# Varying a nanobody against pig triokinase

The target is triokinase/FMN cyclase (TKFC) from the pig, Sus scrofa, and the binder is a 119-residue nanobody. All structures and binding outcomes here are computed by a model, not measured.

Target sequence: KQMVRVLERVCTTLLGLEDQLNALDRAAGDGDCGTTHSRAARAIQGWLKESPPPASPAQLLSKLSLLLLEKMGGSSGALYGLFLTAAAQPLKAKTDLAAWSAAMDAGLEAMQKYGKAAPGDRTMLDSLWAAGQELQAWKSPGANLLPVLTKALLENAEAAAEATKNMEAGAGRASYISSARLDQPDPGAVAAAAILRAILE

Starting nanobody: QLQLVESGGGLVQPGGSLRLSCEASGFTFSHYAMGWYRQAPGKQRELVAVIYSQGHTIYADSVKGRFTISRDNAKNTVYLQMNSLRPEDTAIYYCAATGTWTGSAHSYWGKGTPVTVSS

The predicted pose of the binder on its target:
């Protein structure tokens, strides 16, 4: 179905980015961000072979959260787990644009509150935050400009990922190496922007 | 330096209860997400529950309603209360600590504590 195609596109995107994300991760990390995201992609692919995904977006996000906590692991898995579990709640009753904006807001709030990160800390949150700000701006009635919203959302998220190259490490692995700018984008932010593009194209 | 020590495992009959503890040292406990995972013989390690620094929890579907994860930041300890135990819960239970955005990117693991649910 359509959801399976989206998930497979996300997985293909992440597998294709493995080397690039690992290379970006070497600037301030262990060089394994790409490998970690590929592990997640392979876990999702395996899950899809075993069973059809839930039709409900809320159930889908909840299942993905558990899968990533179990198979992806690390700080990335913990953060995605927080985001997805929280994002699932507003989608239980409705799945319109306002509900998806509420889902994004809930996920971002959980990451900040329970993950102890903020925009500007050089993390995947930077990309997701930028996407959420754009989505919030467009959830009002009367804006039947979905292609325009999609483009703006993706460009904002990708620009935010690129802008992390100018940020000091405030969270994650980079935070205990140095306060200096790293002059390369954060691999988690790059991965998050790529996931959004895979979903929305 | 970073240590996680599990305790509380043992042999219990089906329907019984156990409480696992995991005492942490060598890091700022309140900054870490804490979790319990388990591995049965011949199977891959699987998630049981996670508790985040401010008490937010996530449970695997197989244990919801039966298991409760909690933490005591003053004692640097995370707990797993296991009720209504089933033979399928038999496994080695591992405590894990994962930094989120303000710490090590690695997960740290304890040595595990065995739990056997059997007549």
């Amino acid at each position: 179905k359509q959801m399976v195609r989206v998930l497979e596109r996300v997985c293909t995107t992440l597998l294709g980015l493995e080397d690039q994300l690992n290379a970006l991760d070497r600037a301030a990390g262990d060089g394994d961000c790409g490998t970690t995201h590929s592990r997640a992609a392979r876990a999702i692919q395996g899950w899809l072979k075993e069973s059809p995904p839930p039709a409900s977006p809320a159930q889908l996000l909840s299942k993905l959260s558990l899968l990533l906590l179990e198979k992806m692991g690390g700080s990335s898995g913990a953060l995605y787990g927080l985001f997805l579990t929280a994002a699932a709640q507003p989608l239980k009753a409705k799945t319109d644009l306002a509900a998806w904006s509420a889902a994004m807001d809930a996920g971002l709030e959980a990451m900040q509150k329970y993950g102890k990160a903020a925009p500007g800390d050089r993390t995947m949150l930077d990309s997701l935050w930028a996407a959420g700000q754009e989505l919030q701006a467009w959830k009002s009635p009367g804006a039947n400009l979905l292609p325009v919203l999609t483009k703006a959302l993706l460009e904002n998220a990708e620009a935010a990922a690129e802008a992390t190259k100018n940020m000091e490490a405030g969270a994650g692995r980079a935070s205990y190496i140095s306060s200096a700018r790293l002059d390369q984008p954060d691999p988690g932010a790059v991965a998050a922007a790529a996931i959004l593009r895979a979903i929305l194209e | 330096q970073l240590q996680l020590v599990e305790s509380g495992g043992g042999l219990v009959q089906p329907g019984g209860s156990l409480r696992l503890s995991c005492e942490a040292s060598g890091f700022t406990f309140s900054h870490y997400a804490m979790g319990w995972y388990r591995q049965a013989p011949g199977k891959q390690r699987e998630l049981v529950a996670v508790i985040y620094s401010q008490g937010h929890t996530i449970y695997a579907d197989s244990v919801k309603g039966r298991f409760t994860i909690s933490r005591d930041n003053a004692k640097n300890t995370v707990y797993l209360q296991m009720n209504s135990l089933r033979p399928e819960d038999t496994a080695i239970y591992y405590c894990a600590a994962t930094g989120t955005w303000t710490g090590s990117a690695h997960s740290y693991w304890g040595k595990g504590t065995p739990v056997t649910v059997s007549s």

Numbering runs sequentially along each chain, rather than by an antibody scheme. The nanobody's framework lays L47 against target L66, L69 and E70. Its CDR2 loop uses Y52, H56 and I58 to cover a largely hydrophobic helical patch, including target L69, L82 and Y114. In CDR3, T98, T100 and W101 meet target G74, G115 and A171, respectively.

Each round changes the running best and is compared with it.

## Round 1: A105Y + H106S

In CDR3, A105 grazes target G74, S75 and R173, while H106 brushes target D30. The pair is predicted to be tolerated, with no gain, and is dropped. Y105 reaches target Y176, but binder T100 loses target G115, so the effects may cancel.

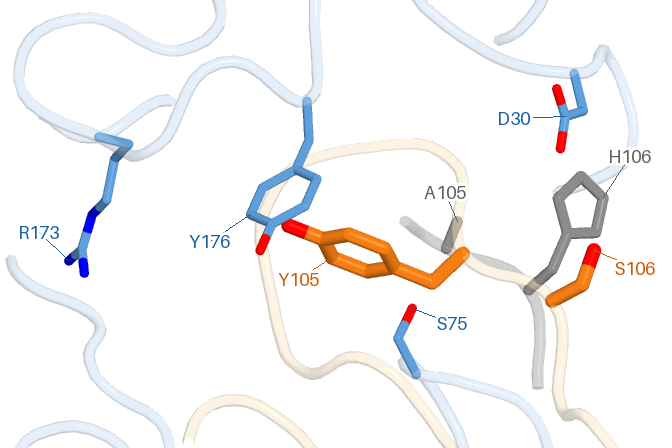
A105Y + H106S near target D30, S75, R173 and Y176, with old side chains gray, new ones orange and target residues blue. In every panel, a dashed line is a polar contact in that particular model; the description keeps to bonds found in a majority of the models.

## Round 2: W101L + H106R

W101 rests on target A171, and H106 hardly reaches target D30. By the model, binding is about as likely as before, so the start stays. L101 meets target K116 instead, perhaps an even trade, and R106 finds no lasting partner.

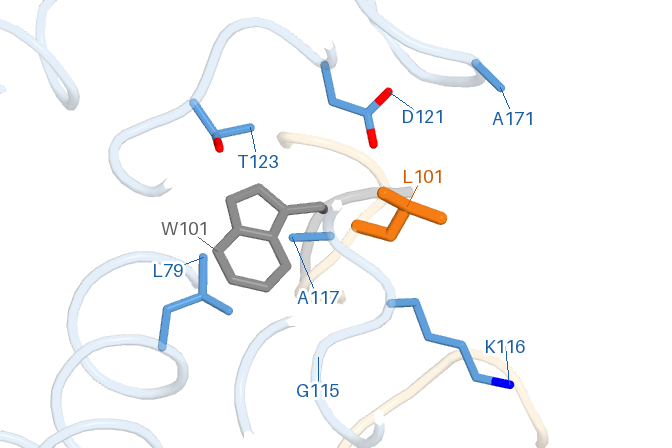
W101L with target K116, T123 and A171.

## Round 3: T100L + H106K

T100 hydrogen-bonds to the backbone of target G115, while H106 skims target D30. This variant is expected to be a far stronger binder and becomes the running best.

L100 sits against target L79, and K106 only grazes target G74. Binder W101 and A105 gain backbone hydrogen bonds to target R173 and D32, respectively. Hydrophobic contact between the leucines may seat the loop better, though neither change is tested alone.

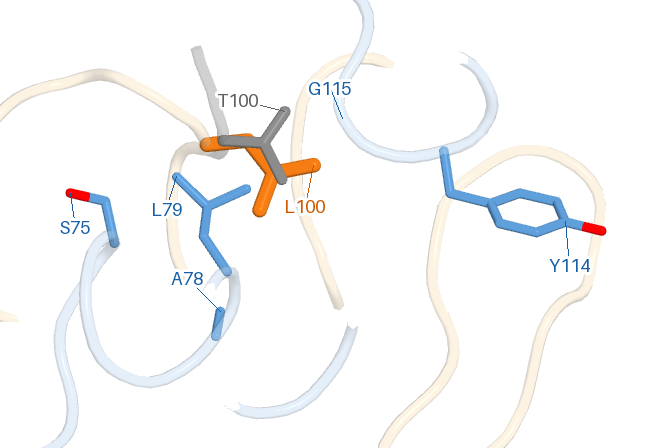
T100L with target A78, L79, Y114 and G115.

## Round 4: Q54I

In CDR2, Q54 leans on target Y114. Isoleucine is predicted to be highly damaging and is discarded. It still touches Y114, but binder S104 and A105 lose hydrogen bonds to target D30 and D32. The site may prefer a flexible polar side chain, although local contacts do not explain so large a drop.

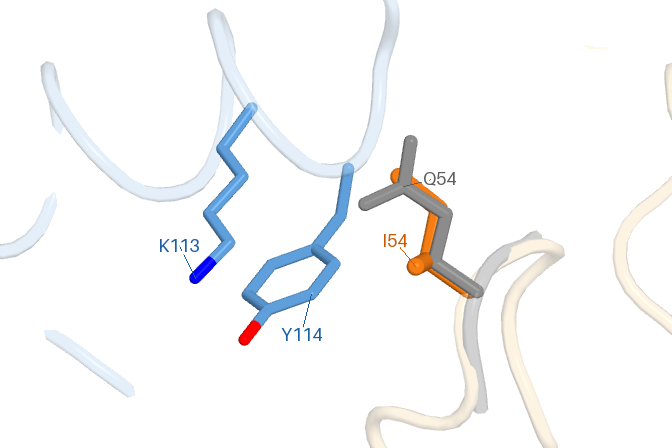
Q54I beside target K113 and Y114.

## Round 5: Q54E

The same glutamine, resting on target Y114, now becomes glutamate. The design is more likely to bind, by the model, and is carried forward. E54 keeps that contact and adds a salt bridge to target K116. Since the shape hardly changes, the charge probably supplies the gain, despite a lost bond between binder A105 and target D32.

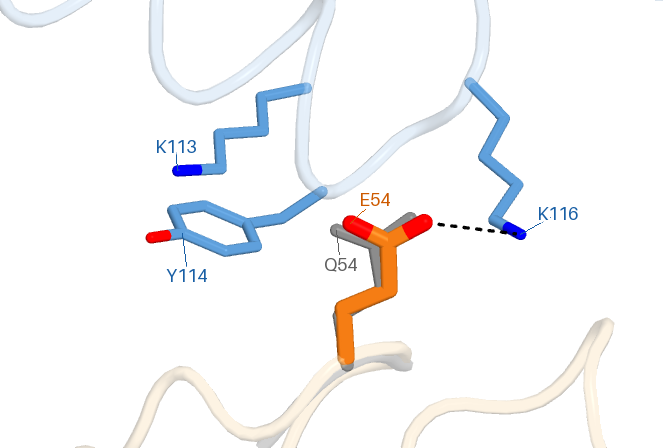
Q54E beside target K113, Y114 and K116.

## Round 6: V50M + Y59F + S104Y

V50 touches target L69, Y59 brushes target L66, and S104 hydrogen-bonds through its backbone to target S75. A weaker binder is expected, and the running best stands.

The CDR2 replacements keep their contacts. Y104 reaches target C33, H37, S76 and G188, while binder L47 loses its packing against target L66 and E70. Added bulk may shift the framework, but no single change can be blamed.

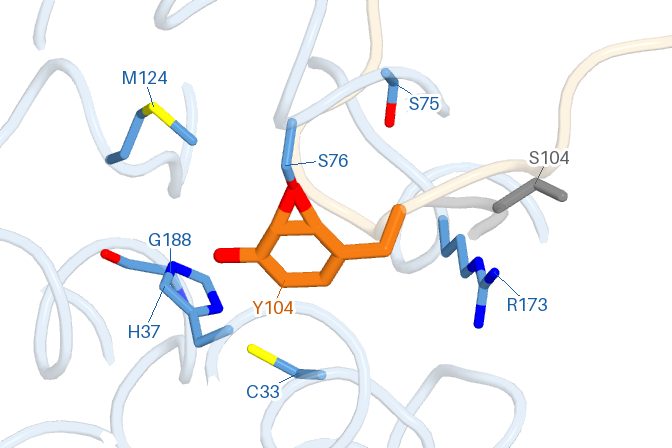
S104Y among target C33, H37, S75, S76 and G188.

## Round 7: H31D + S53D + A105S

H31, in CDR1, has no stable partner. S53 skims target Y114 and K116, and A105 lies against target D32. The trio is predicted to be slightly advantageous and is kept.

D53 forms a salt bridge with target K116, S105 hydrogen-bonds to target D30 and D32, and D31 stays unengaged. Either new polar pairing could explain the small gain.

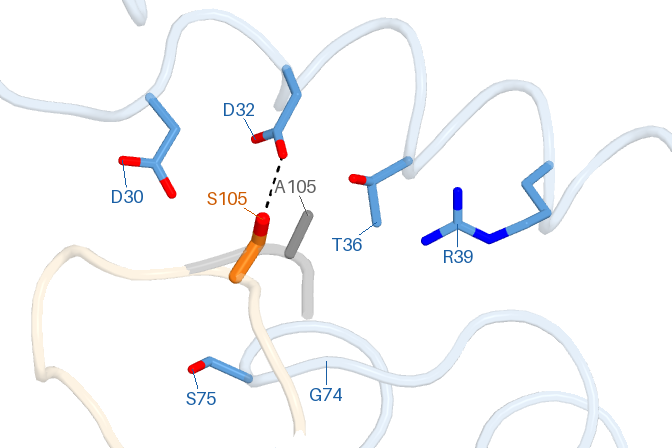
A105S near target D30, D32, G74 and S75.

## Round 8: D53V + S107N

D53 pairs with target K116, and S107 lightly touches target G74. Predicted binding hardly moves, so neither change is kept. V53 loses the salt bridge, but binder D31 takes it over, which may compensate. N107 bonds to the backbone of target G74, while some framework contacts disappear.

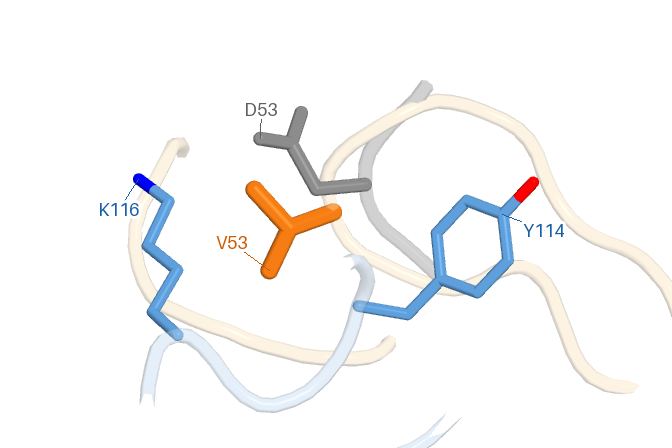
D53V beside target Y114 and K116.

## Round 9: G103N + S107Y

Both CDR3 residues make only faint contact, G103 with target G29 and D30, and S107 with target G74. The variant is expected to bind about equally well and is set aside. N103 hydrogen-bonds to target D186, and Y107 covers target G73 and G74. Losing the bond from binder S105 to target D32 may offset these additions.

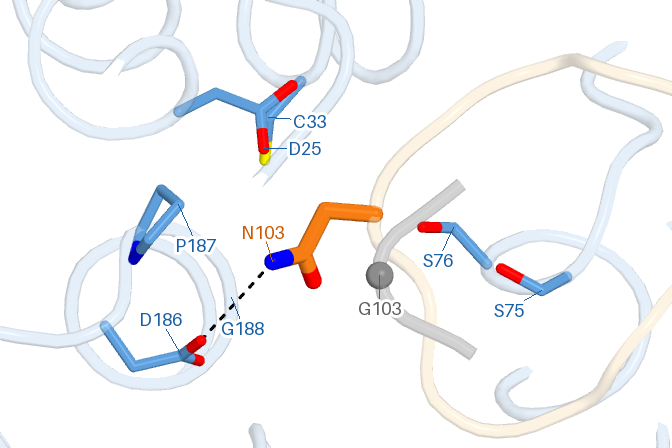
G103N near target C33 and D186, with the old binder laid onto the new pose.

## Round 10: S105I

S105 hydrogen-bonds to target D32 and, through its backbone, to target D30. With isoleucine, the nanobody is far less likely to bind, by the model, so serine stays. No reliable pose emerges from which to read new contacts. A branched hydrophobic side chain plausibly fits poorly against this acidic loop.

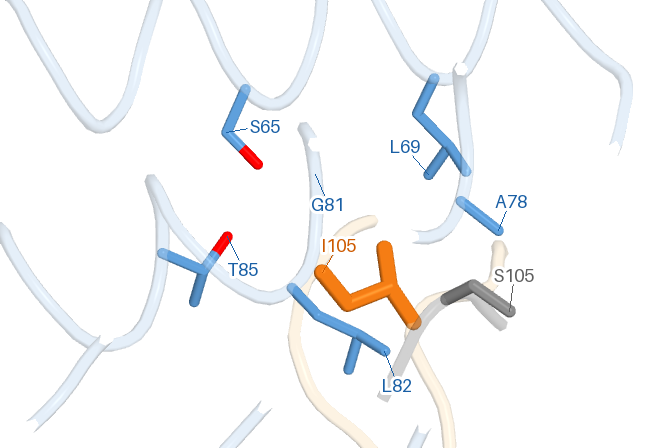
S105I with target L69, A78, L82 and T85, the old binder laid onto the new pose.

## Round 11: I58P + S105N

I58 lies across target L69 and T85, while S105 bonds to target D30 and D32. These changes are predicted to be tolerated but do not displace the running best. P58 retains only L69. N105 bonds to target D32, S75 and S76, suggesting that this position accepts a larger residue if it is polar.

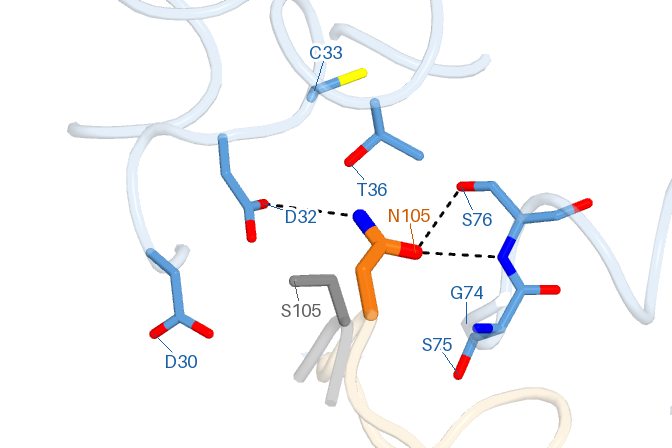
S105N near target D30, D32, S75 and S76.

## Round 12: H56Y + S107D

H56 sits against target L82 and Y114, and S107 grazes target G74. The result is expected to be a stronger binder and becomes the running best.

Y56 keeps both contacts, adds target T85 and hydrogen-bonds to the backbone of target A86. D107 bonds to the backbone of target G74. Tyrosine's longer reach may suit this helix, though either change could contribute.

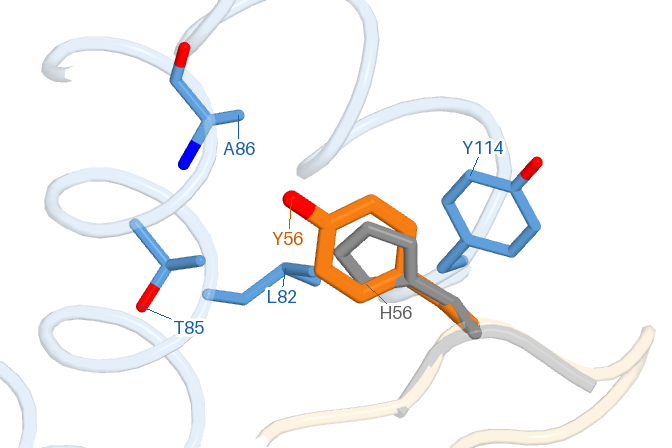
H56Y with target L82, T85, A86 and Y114.

## Round 13: V50L + T102Y

V50 contacts target L69, while T102 skims target S75, T123, R173 and D186. Together the changes are predicted to be damaging, and both are dropped.

L50 still meets L69, and Y102 bonds to target D186 and G188, but binder L100 loses target G115. As in round 6, a larger residue at position 50 accompanies a new CDR3 tyrosine, so crowding at either site is possible.

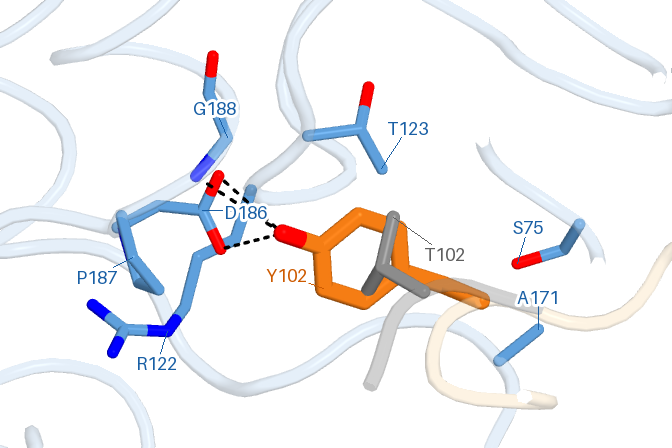
T102Y near target T123, D186 and G188.

## Round 14: W101Y + T102Q + K106L

W101 rests on target G172 and R173, with a backbone bond to target S75. T102 keeps its faint contacts around target D186, and K106 brushes target G74. The model finds binding about equally likely, leaving the running best unchanged.

Y101 meets target R173 and A174, Q102 bonds to the target backbone at R122, G170 and A174, and L106 remains peripheral. Binder Y56 loses its bond to target A86, possibly balancing the gains.

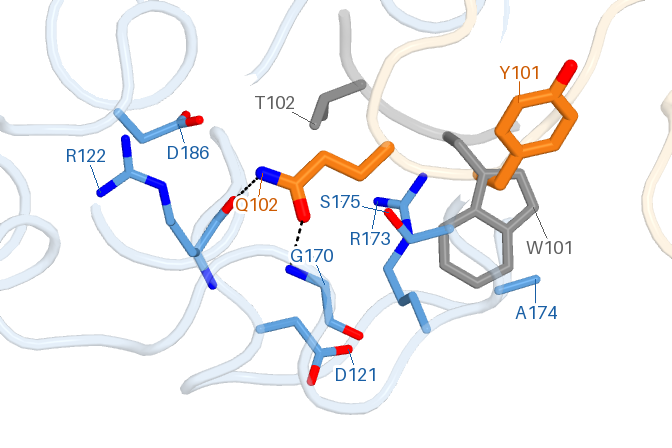
W101Y + T102Q near target R122, G170, R173 and A174.

## The overall best

The round 12 design ranks highest and is far more likely to bind than the start, by the model. It carries H31D + S53D + Q54E + H56Y + T100L + A105S + H106K + S107D, and its interface is confidently predicted.

Final nanobody: QLQLVESGGGLVQPGGSLRLSCEASGFTFSDYAMGWYRQAPGKQRELVAVIYDEGYTIYADSVKGRFTISRDNAKNTVYLQMNSLRPEDTAIYYCAATGLWTGSSKDYWGKGTPVTVSS

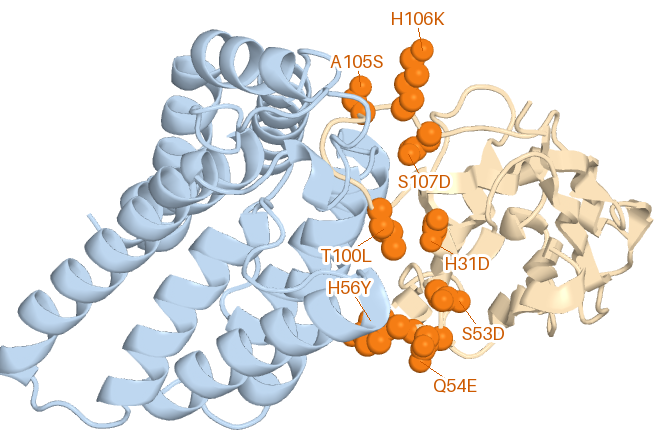
The final complex, with the target pale blue, the binder pale orange and side chains that differ from the start as orange spheres.

## What this target wants

The predictions favor hydrophobic and aromatic cover for the target's helices: binder L47, V50 and I58 on target L69, and binder Y52 and Y56 on target L82. Near target K116 they favor acidic side chains. Binder E54 has the clearest support, although D53 holds the salt bridge in the final pose.

In CDR3, the favored design places L100 against target G115 and W101 against target G172 and R173, though position 101 tolerates leucine or tyrosine in the combinations tried. Binder S104, S105 and D107 hydrogen-bond to target S75, D32 and G74, respectively, and a compact polar residue appears to suit position 105.

The predictions argue most strongly against isoleucine at binder positions 54 and 105. They also disfavor the combinations that enlarge V50 while adding tyrosine at 102 or 104, despite the new contacts those rings make.